The target is a CdiI immunity protein domain-containing protein from Burkholderiaceae.

Target sequence: MPVALYIDDNYHYQDTDYRSGPLNFDDLEAALAEARRIVDDFLAEARQPDRGAGELFTQFKMFGPDPWIVLPGDDSPTVPFSAWDYARERCRELCTGPSQ

Starting nanobody, numbered sequentially: QVQLQESGGGLVMTGGSLRLSCAVSGRTSRVFGMAWFRQAPGKEREFVSGMDWTSGITYSADSVKDRFTISRDKTKNTVYLQMNSLKPEDTAVYYCAAALINLLEDELEEDDFNYWGQGTQVTVSS

The predicted pose of the binder on its target:
């Protein structure tokens, strides 16, 4: 039974016309890996040499993808993965590098 | 989608109490934090009290932290704000808000909350 990944657009949040998906996966780990990749790809493109973690996270909050995952079965329960929590931590990790 | 509906507002005398309720419906497992904000006439909307859904840790603005208590009833998907020792300066429209992010003490701004209720008026008369 497939695990389904949906992607909302933070710029158009609450507007289901801008929702992508479902993308179907055989298991939860595969769906989580894709959700993280979607966020990581956005952050990599939004990163700039002078942009700190707070500024990068603000870009995610304004323009980023919001992937979320539902399990198969009754009521299609949502997996407790927060793309916003993930992005916040990744911004800190990406911007605390040894460059200085 | 998450929908929020506030209730429990009204007129109360200085020193009185009110309990606000916020019914949460829709895809409620997407909610990672809940908070109350308020907006007095002519002022910016401000944070009042919040609860991180995962840890249960609560946060309150200094002006209310010994008078207002946020709580939840998981069986009813309902969040409460118990307001005691009310003052005229507590007069405002109170909004319930839901976040897709676990709440941290220094990230309790409006743009950290994704869903909002319509608001309920609280008026504290002298």
């Amino acid at each position: 039974m497939p695990v389904a990944l949906y992607i909302d657009d933070n710029y158009h949040y609450q507007d289901t016309d801008y929702r992508s998906g479902p993308l179907n996966f055989d298991d939860l780990e595969a769906a989580l890996a894709e959700a993280r990749r979607i966020v990581d790809d956005f952050l990599a493109e939004a990163r700039q040499p002078d942009r700190g973690a707070g500024e990068l996270f603000t870009q995610f909050k304004m323009f980023g993808p919001d992937p979320w995952i539902v399990l198969p079965g009754d009521d299609s329960p949502t997996v407790p993965f927060s793309a916003w929590d993930y992005a916040r931590e990744r911004c800190r990790e990406l911007c605390t590098g040894p460059s200085q | 989608q998450v929908q929020l509906q506030e209730s429990g507002g009204g007129l109360v005398m200085t020193g009185g109490s009110l309990r606000l309720s916020c019914a949460v419906s829709g895809r409620t497992s997407r909610v990672f934090g809940m908070a109350w904000f308020r907006q007095a006439p002519g002022k910016e909307r401000e944070f009042v009290s919040g609860m991180d859904w995962t840890s249960g840790i609560t946060y309150s603005a200094d002006s209310v932290k010994d008078r207002f208590t946020i709580s939840r009833d998981k069986t009813k998907n309902t969040v409460y704000l118990q307001m005691n020792s009310l003052k005229p300066e507590d007069t405002a429209v109170y909004y319930c808000a839901a976040a897709l992010i676990n709440l941290l003490e220094d990230e309790l701004e409006e743009d950290d909350f994704n869903y909002w209720g319509q608001g309920t008026q609280v008026t504290v008369s002298s």

Every structure and binding effect described here was computed, and none was measured.

## Step 1: Arg27→Trp + Tyr115→Pro

The binder's Arg27, in CDR1, lay against the target's Trp68 and hydrogen-bonded to Thr78 and the Ser76 backbone. Its Tyr115, in CDR3, rested on target Gln14.

Per the model, the pair probably lowered affinity sharply. No reliable pose emerged, so the starting design remained the incumbent. Lost hydrogen bonds or proline's backbone constraints could have been responsible.

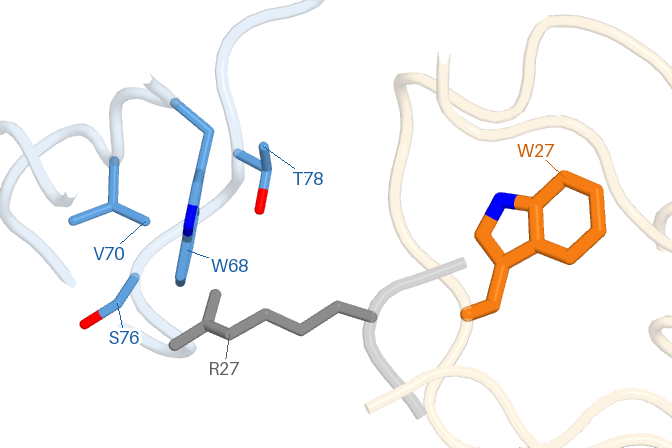
Arg27→Trp overlaid on the earlier pose near target Trp68, Ser76 and Thr78, with the old side chain gray, the new one orange and target residues blue. Here and below, any dashes link polar atoms that lie close in one sampled model; the text goes by what most predictions agree on, which may be fewer bonds.

## Step 2: Phe32→Arg + Asp112→Trp

The binder's Phe32 sat against the target's Pro80 and Ser82, while its Asp112 formed a salt bridge with target Lys61.

With these substitutions, predicted affinity fell steeply, and the binder could not be placed with confidence. Swapping a packing ring for a charge, and a paired charge for a ring, plausibly mismatched both sites.

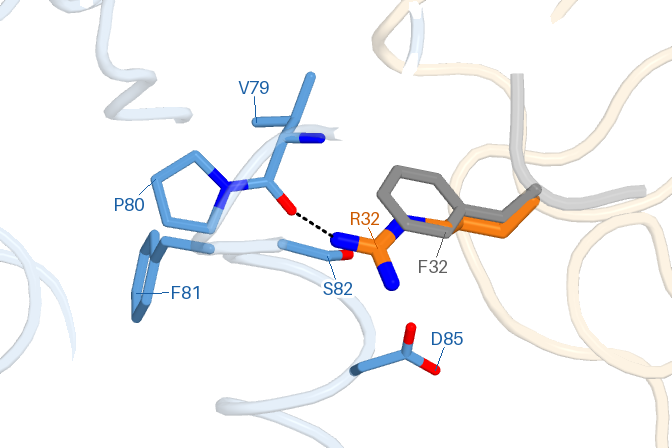
Phe32→Arg beside target Pro80, Phe81 and Ser82.

## Step 3: Arg30→Leu + Leu104→Phe

The binder's Arg30 made salt bridges to the target's Asp8 and Asp66 and touched Trp68 and Thr78. Its Leu104 leaned on target Arg88.

A binder carrying both was expected to bind far more weakly, and its pose was uncertain. Leaving the aspartates without a positive partner may have been costly, though the bulkier Phe104 could also have contributed.

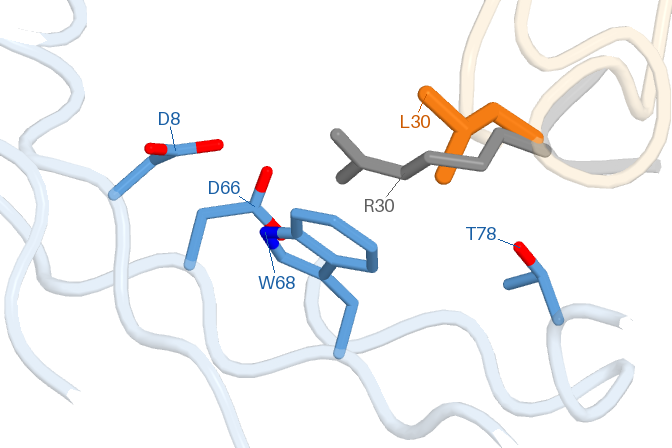
Arg30→Leu overlaid on the earlier pose near target Asp8, Asp66 and Trp68.

## Step 4: Asn102→Ser

The binder's Asn102 hydrogen-bonded through its backbone to the target's helical Asp85 and Arg88, and also pressed against Asp85.

The modelled complex was tighter, making this variant the incumbent. Ser102 kept the backbone bonds and added a hydrogen bond to Asp85, although binder Glu107 lost its salt bridge to target Arg88. A short hydroxyl side chain likely suited the nearby carboxylate better than the longer amide.

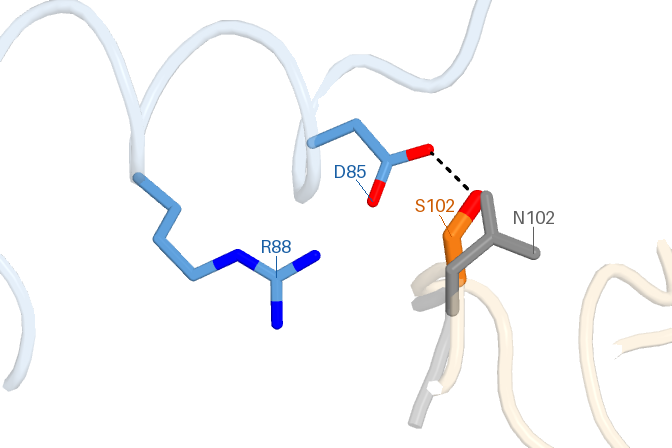
Asn102→Ser with target Asp85 and Arg88.

## Step 5: Asp111→Glu + Asp112→Ala

Both of these binder aspartates formed salt bridges with the target's Lys61.

The change hurt predicted binding and was dropped. Glu111 only grazed Lys61, and Ala112 made no lasting contact. Binder Glu107 regained target Arg88, but that apparently could not offset the lost charge pairing at Lys61.

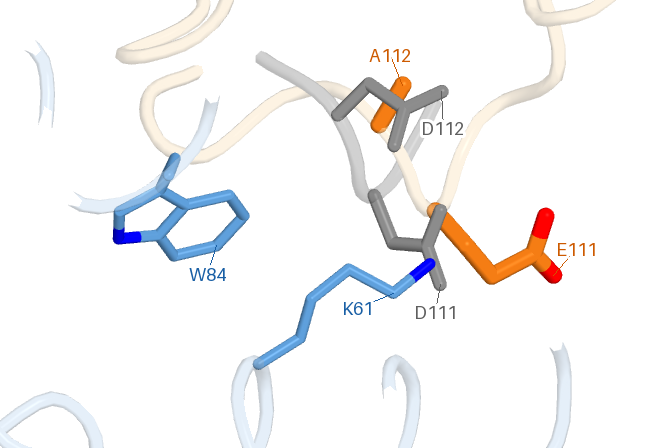
Asp111→Glu + Asp112→Ala near target Lys61 and Trp84.

## Step 6: Phe32→Asn + Ser102→Ala

In the incumbent, Phe32 covered the target's Pro80, Phe81 and Ser82, and Ser102 bonded to target Asp85 and Arg88.

According to the model, affinity probably dropped a long way, with no dependable pose. Asparagine offers little nonpolar surface and alanine has no hydroxyl, so either loss might have mattered.

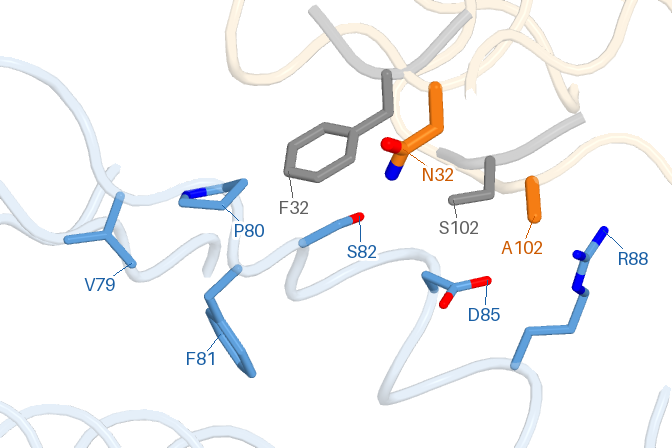
Phe32→Asn + Ser102→Ala near target Pro80, Phe81 and Asp85.

## Step 7: Arg30→Tyr + Phe32→Leu

The binder's Arg30 paired with the target's Asp8 and Asp66 and touched Trp68, while its Phe32 lay along target Pro80 to Ser82.

Putting in both substitutions cut computed affinity heavily and left the pose unresolved. Tyrosine could not supply the positive charge, and leucine may have been a poor stand-in for a flat ring.

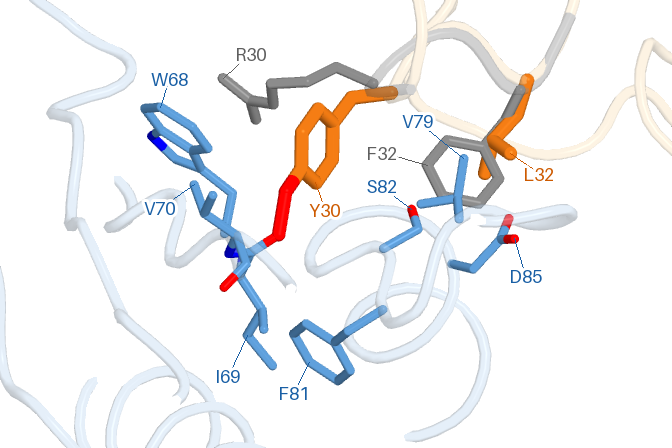
Arg30→Tyr + Phe32→Leu near target Trp68, Phe81 and Ser82.

## Step 8: Phe32→Val + Leu100→Val

Alongside Phe32 on the target's Pro80 to Ser82 loop, the binder's Leu100 touched target Trp84 and made a backbone hydrogen bond to Ser82.

With both valines, the binder was expected to lose affinity, so the incumbent stayed. Val100 preserved leucine's contacts, but Val32 reached only target Val79. Reduced loop coverage seemed the likelier cause, despite salt bridges gained from binder Glu107 to target Arg88 and Arg92.

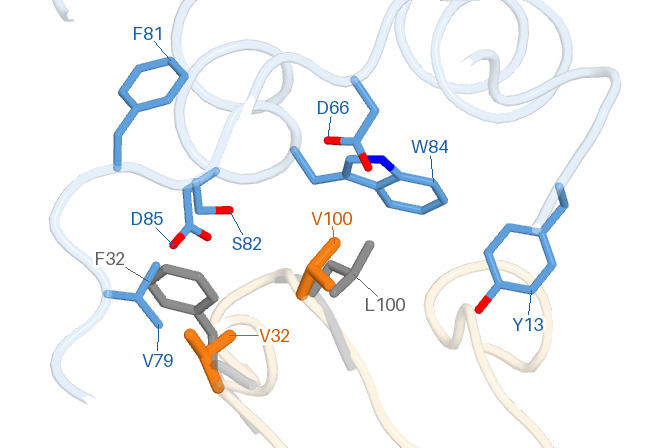
Phe32→Val + Leu100→Val near target Val79, Ser82 and Trp84.

## Step 9: Arg30→Ala + Ile101→Asn

The binder's Arg30 bridged the target's Asp8 and Asp66. Its Ile101 nestled among the target's helical Phe57, Trp84, Asp85 and Arg88.

The predicted complex was much weaker than the incumbent's and had no trustworthy pose. Removing the charge and putting a polar amide against aromatic rings were both plausible causes.

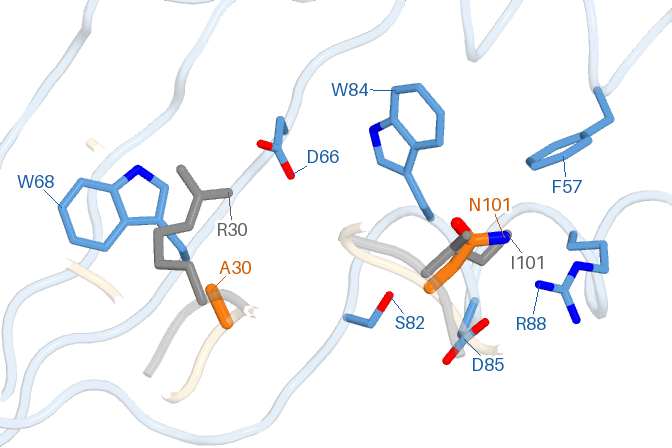
Arg30→Ala + Ile101→Asn near target Phe57, Asp66 and Trp84.

## Step 10: Ile101→Trp + Asp112→Trp

The binder's Ile101 occupied the site by target Phe57 and Trp84, and its Asp112 paired with target Lys61.

These substitutions badly hurt modelled binding, and no convincing pose appeared. Tryptophan may have been too large at 101, and at 112 it could not form a salt bridge.

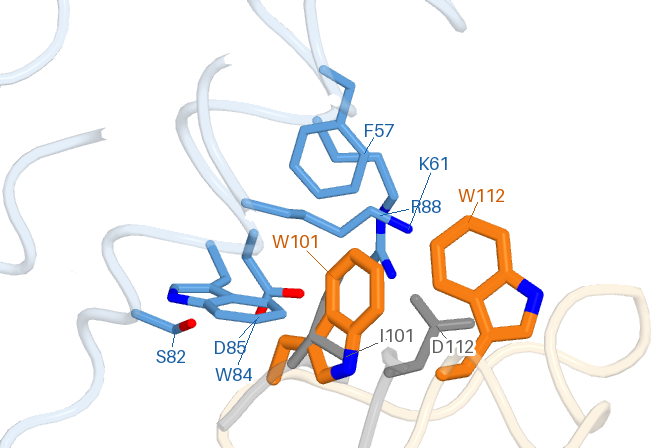
Ile101→Trp + Asp112→Trp near target Phe57, Lys61 and Trp84.

## Step 11: Ile101→Thr

Here only the binder's Ile101 changed, at its contact with target Phe57, Trp84, Asp85 and Arg88.

Per the model, this alone probably caused a large loss of affinity, leaving the pose in doubt. Threonine branches like isoleucine but is shorter and polar, suggesting that the site needed well-fitted hydrocarbon.

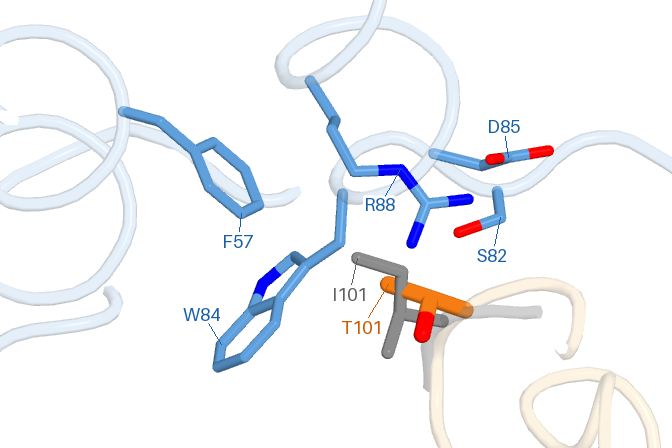
Ile101→Thr among target Phe57, Trp84, Asp85 and Arg88.

## Step 12: Phe32→Tyr + Ile101→Glu

The binder's Phe32 contacted target Pro80 to Ser82, and its Ile101 sat by target Phe57, Trp84 and Asp85.

With this pair, predicted affinity plunged and no pose was credible. A carboxylate beside aromatic rings and Asp85 could have explained that, so Tyr32 could not be judged separately.

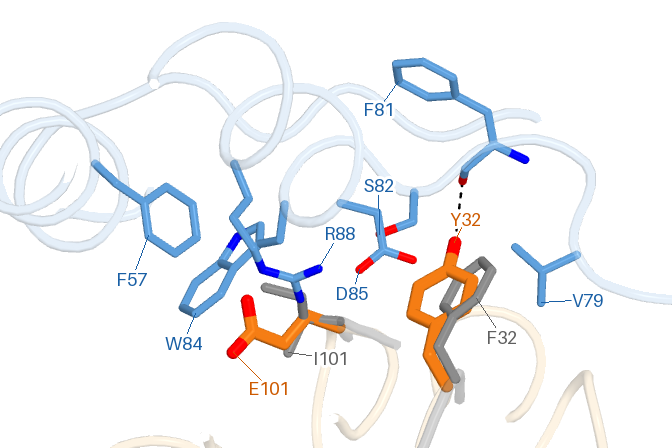
Phe32→Tyr + Ile101→Glu near target Phe57, Phe81 and Asp85.

## Step 13: Glu107→Asp + Asn114→Thr

The incumbent's Glu107 had no persistent target contact, and its Asn114 merely brushed the target's Tyr13 and Trp84.

A binder carrying both was expected to gain affinity, and it became the incumbent. Thr114 packed against target Tyr13 and made a backbone hydrogen bond to it, while binder Glu105 gained a salt bridge to target Arg92. Asp107 still made no steady contact. Better seating on Tyr13 may have helped, but neither substitution was tested alone.

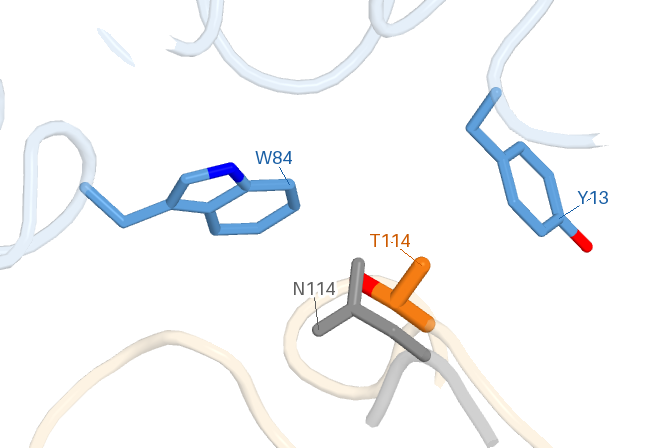
Asn114→Thr beside target Tyr13 and Trp84.

## Step 14: Ser29→Lys + Arg30→Pro

The binder's Ser29 hydrogen-bonded to the target's Thr78, while its Arg30 paired with target Asp8 and Asp66 and touched Trp68.

The computed complex was tighter than the incumbent's, and both substitutions were carried forward. Lys29 took over the salt bridges and the Trp68 contact, despite lying near the target's like-charged Arg19. Pro30 settled on Thr78, binder Phe32 picked up contact with target Phe81, and binder Arg27 left Trp68. Unlike earlier Arg30 replacements, this one came with a new positive charge next door, which probably made arginine dispensable.

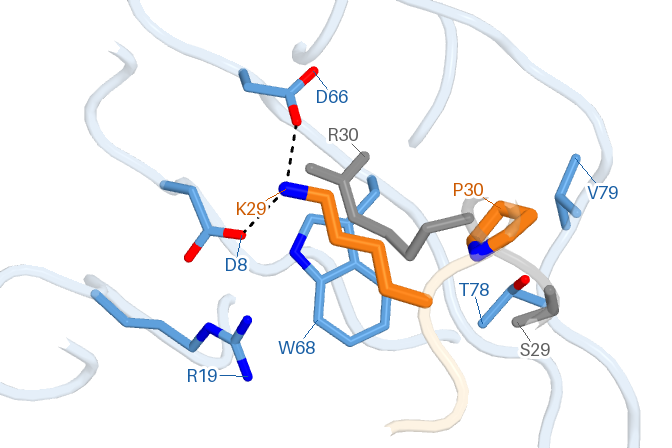
Ser29→Lys + Arg30→Pro near target Asp8, Asp66 and Thr78, with the old binder overlaid on the new pose.

## Step 15: Tyr115→His

By now, the binder's Tyr115 rested against the target's Tyr13.

Histidine hurt predicted binding and was not kept. Its smaller, more polar ring hardly reached Tyr13. That loss seemingly outweighed new contacts from binder Glu109 to target Lys61 and from binder Thr114 to target Trp84.

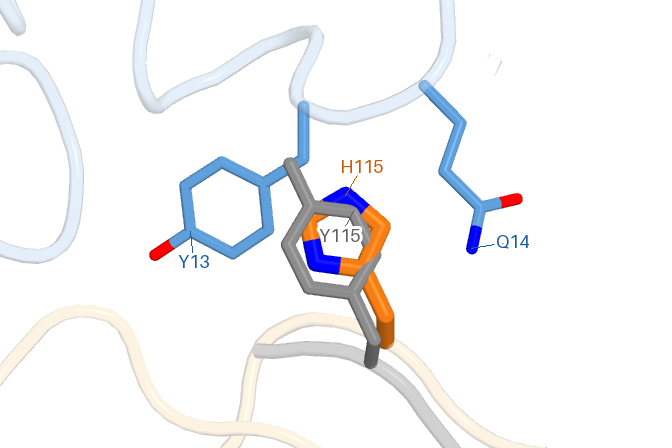
Tyr115→His beside target Tyr13 and Gln14.

## Step 16: Ile101→Val + Tyr115→Arg

The binder's Ile101 touched target Phe57, Trp84, Asp85 and Arg88, and its Tyr115 touched target Tyr13.

The model indicated that affinity probably fell, so the incumbent stood. Val101 kept Trp84 and Asp85 but lost Phe57 and Arg88, while Arg115 lay against Tyr13 and Gln14. An underfilled site at 101 may have cost more than was gained from new salt bridges, binder Asp107 to target Arg88 and binder Glu109 to target Lys61.

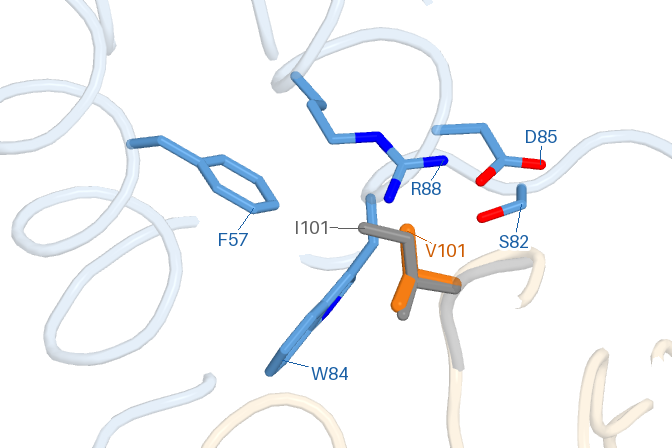
Ile101→Val among target Phe57, Trp84, Asp85 and Arg88.

## What this target wants

The best design came from step 14 and combined Ser29→Lys + Arg30→Pro + Asn102→Ser + Glu107→Asp + Asn114→Thr. It had a confidently modelled interface and was predicted to bind far better than the starting nanobody.

Final sequence: QVQLQESGGGLVMTGGSLRLSCAVSGRTKPVFGMAWFRQAPGKEREFVSGMDWTSGITYSADSVKDRFTISRDKTKNTVYLQMNSLKPEDTAVYYCAAALISLLEDDLEEDDFTYWGQGTQVTVSS

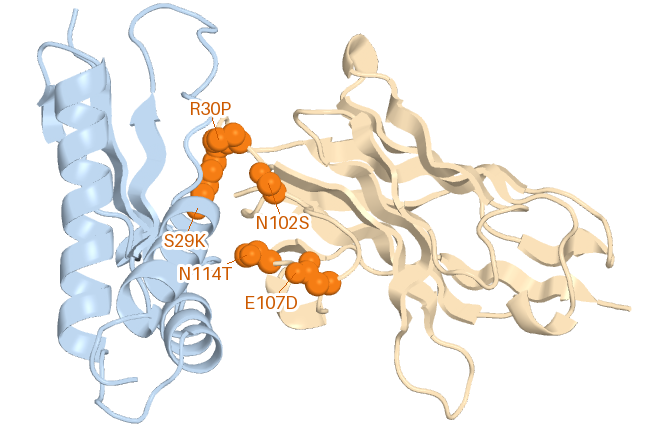
The final complex, with the target pale blue, the binder pale orange and substituted side chains as orange spheres.

In the binder's CDR3, the predictions favored isoleucine at 101 against target Phe57 and Trp84, a small hydroxyl at 102 for Asp85, and aspartates at 111 and 112 for Lys61. They also favored Thr114 and Tyr115 against target Tyr13, with the backbone at 100 bonded to Ser82. In CDR1, they favored phenylalanine at 32 on the target's Pro80 to Ser82 loop, and a positive charge facing Asp8 and Asp66, best supplied by Lys29 beside Pro30.

The predictions argued against polar, smaller or much bulkier residues at 101, shrinking the rings at 32 or 115, and leaving the target's Asp8, Asp66 or Lys61 unpaired. Extra salt bridges from binder positions 107 and 109 did not make up for such losses. Most of these preferences came from paired substitutions, so the firmest were those tested singly, at 101, 102 and 115.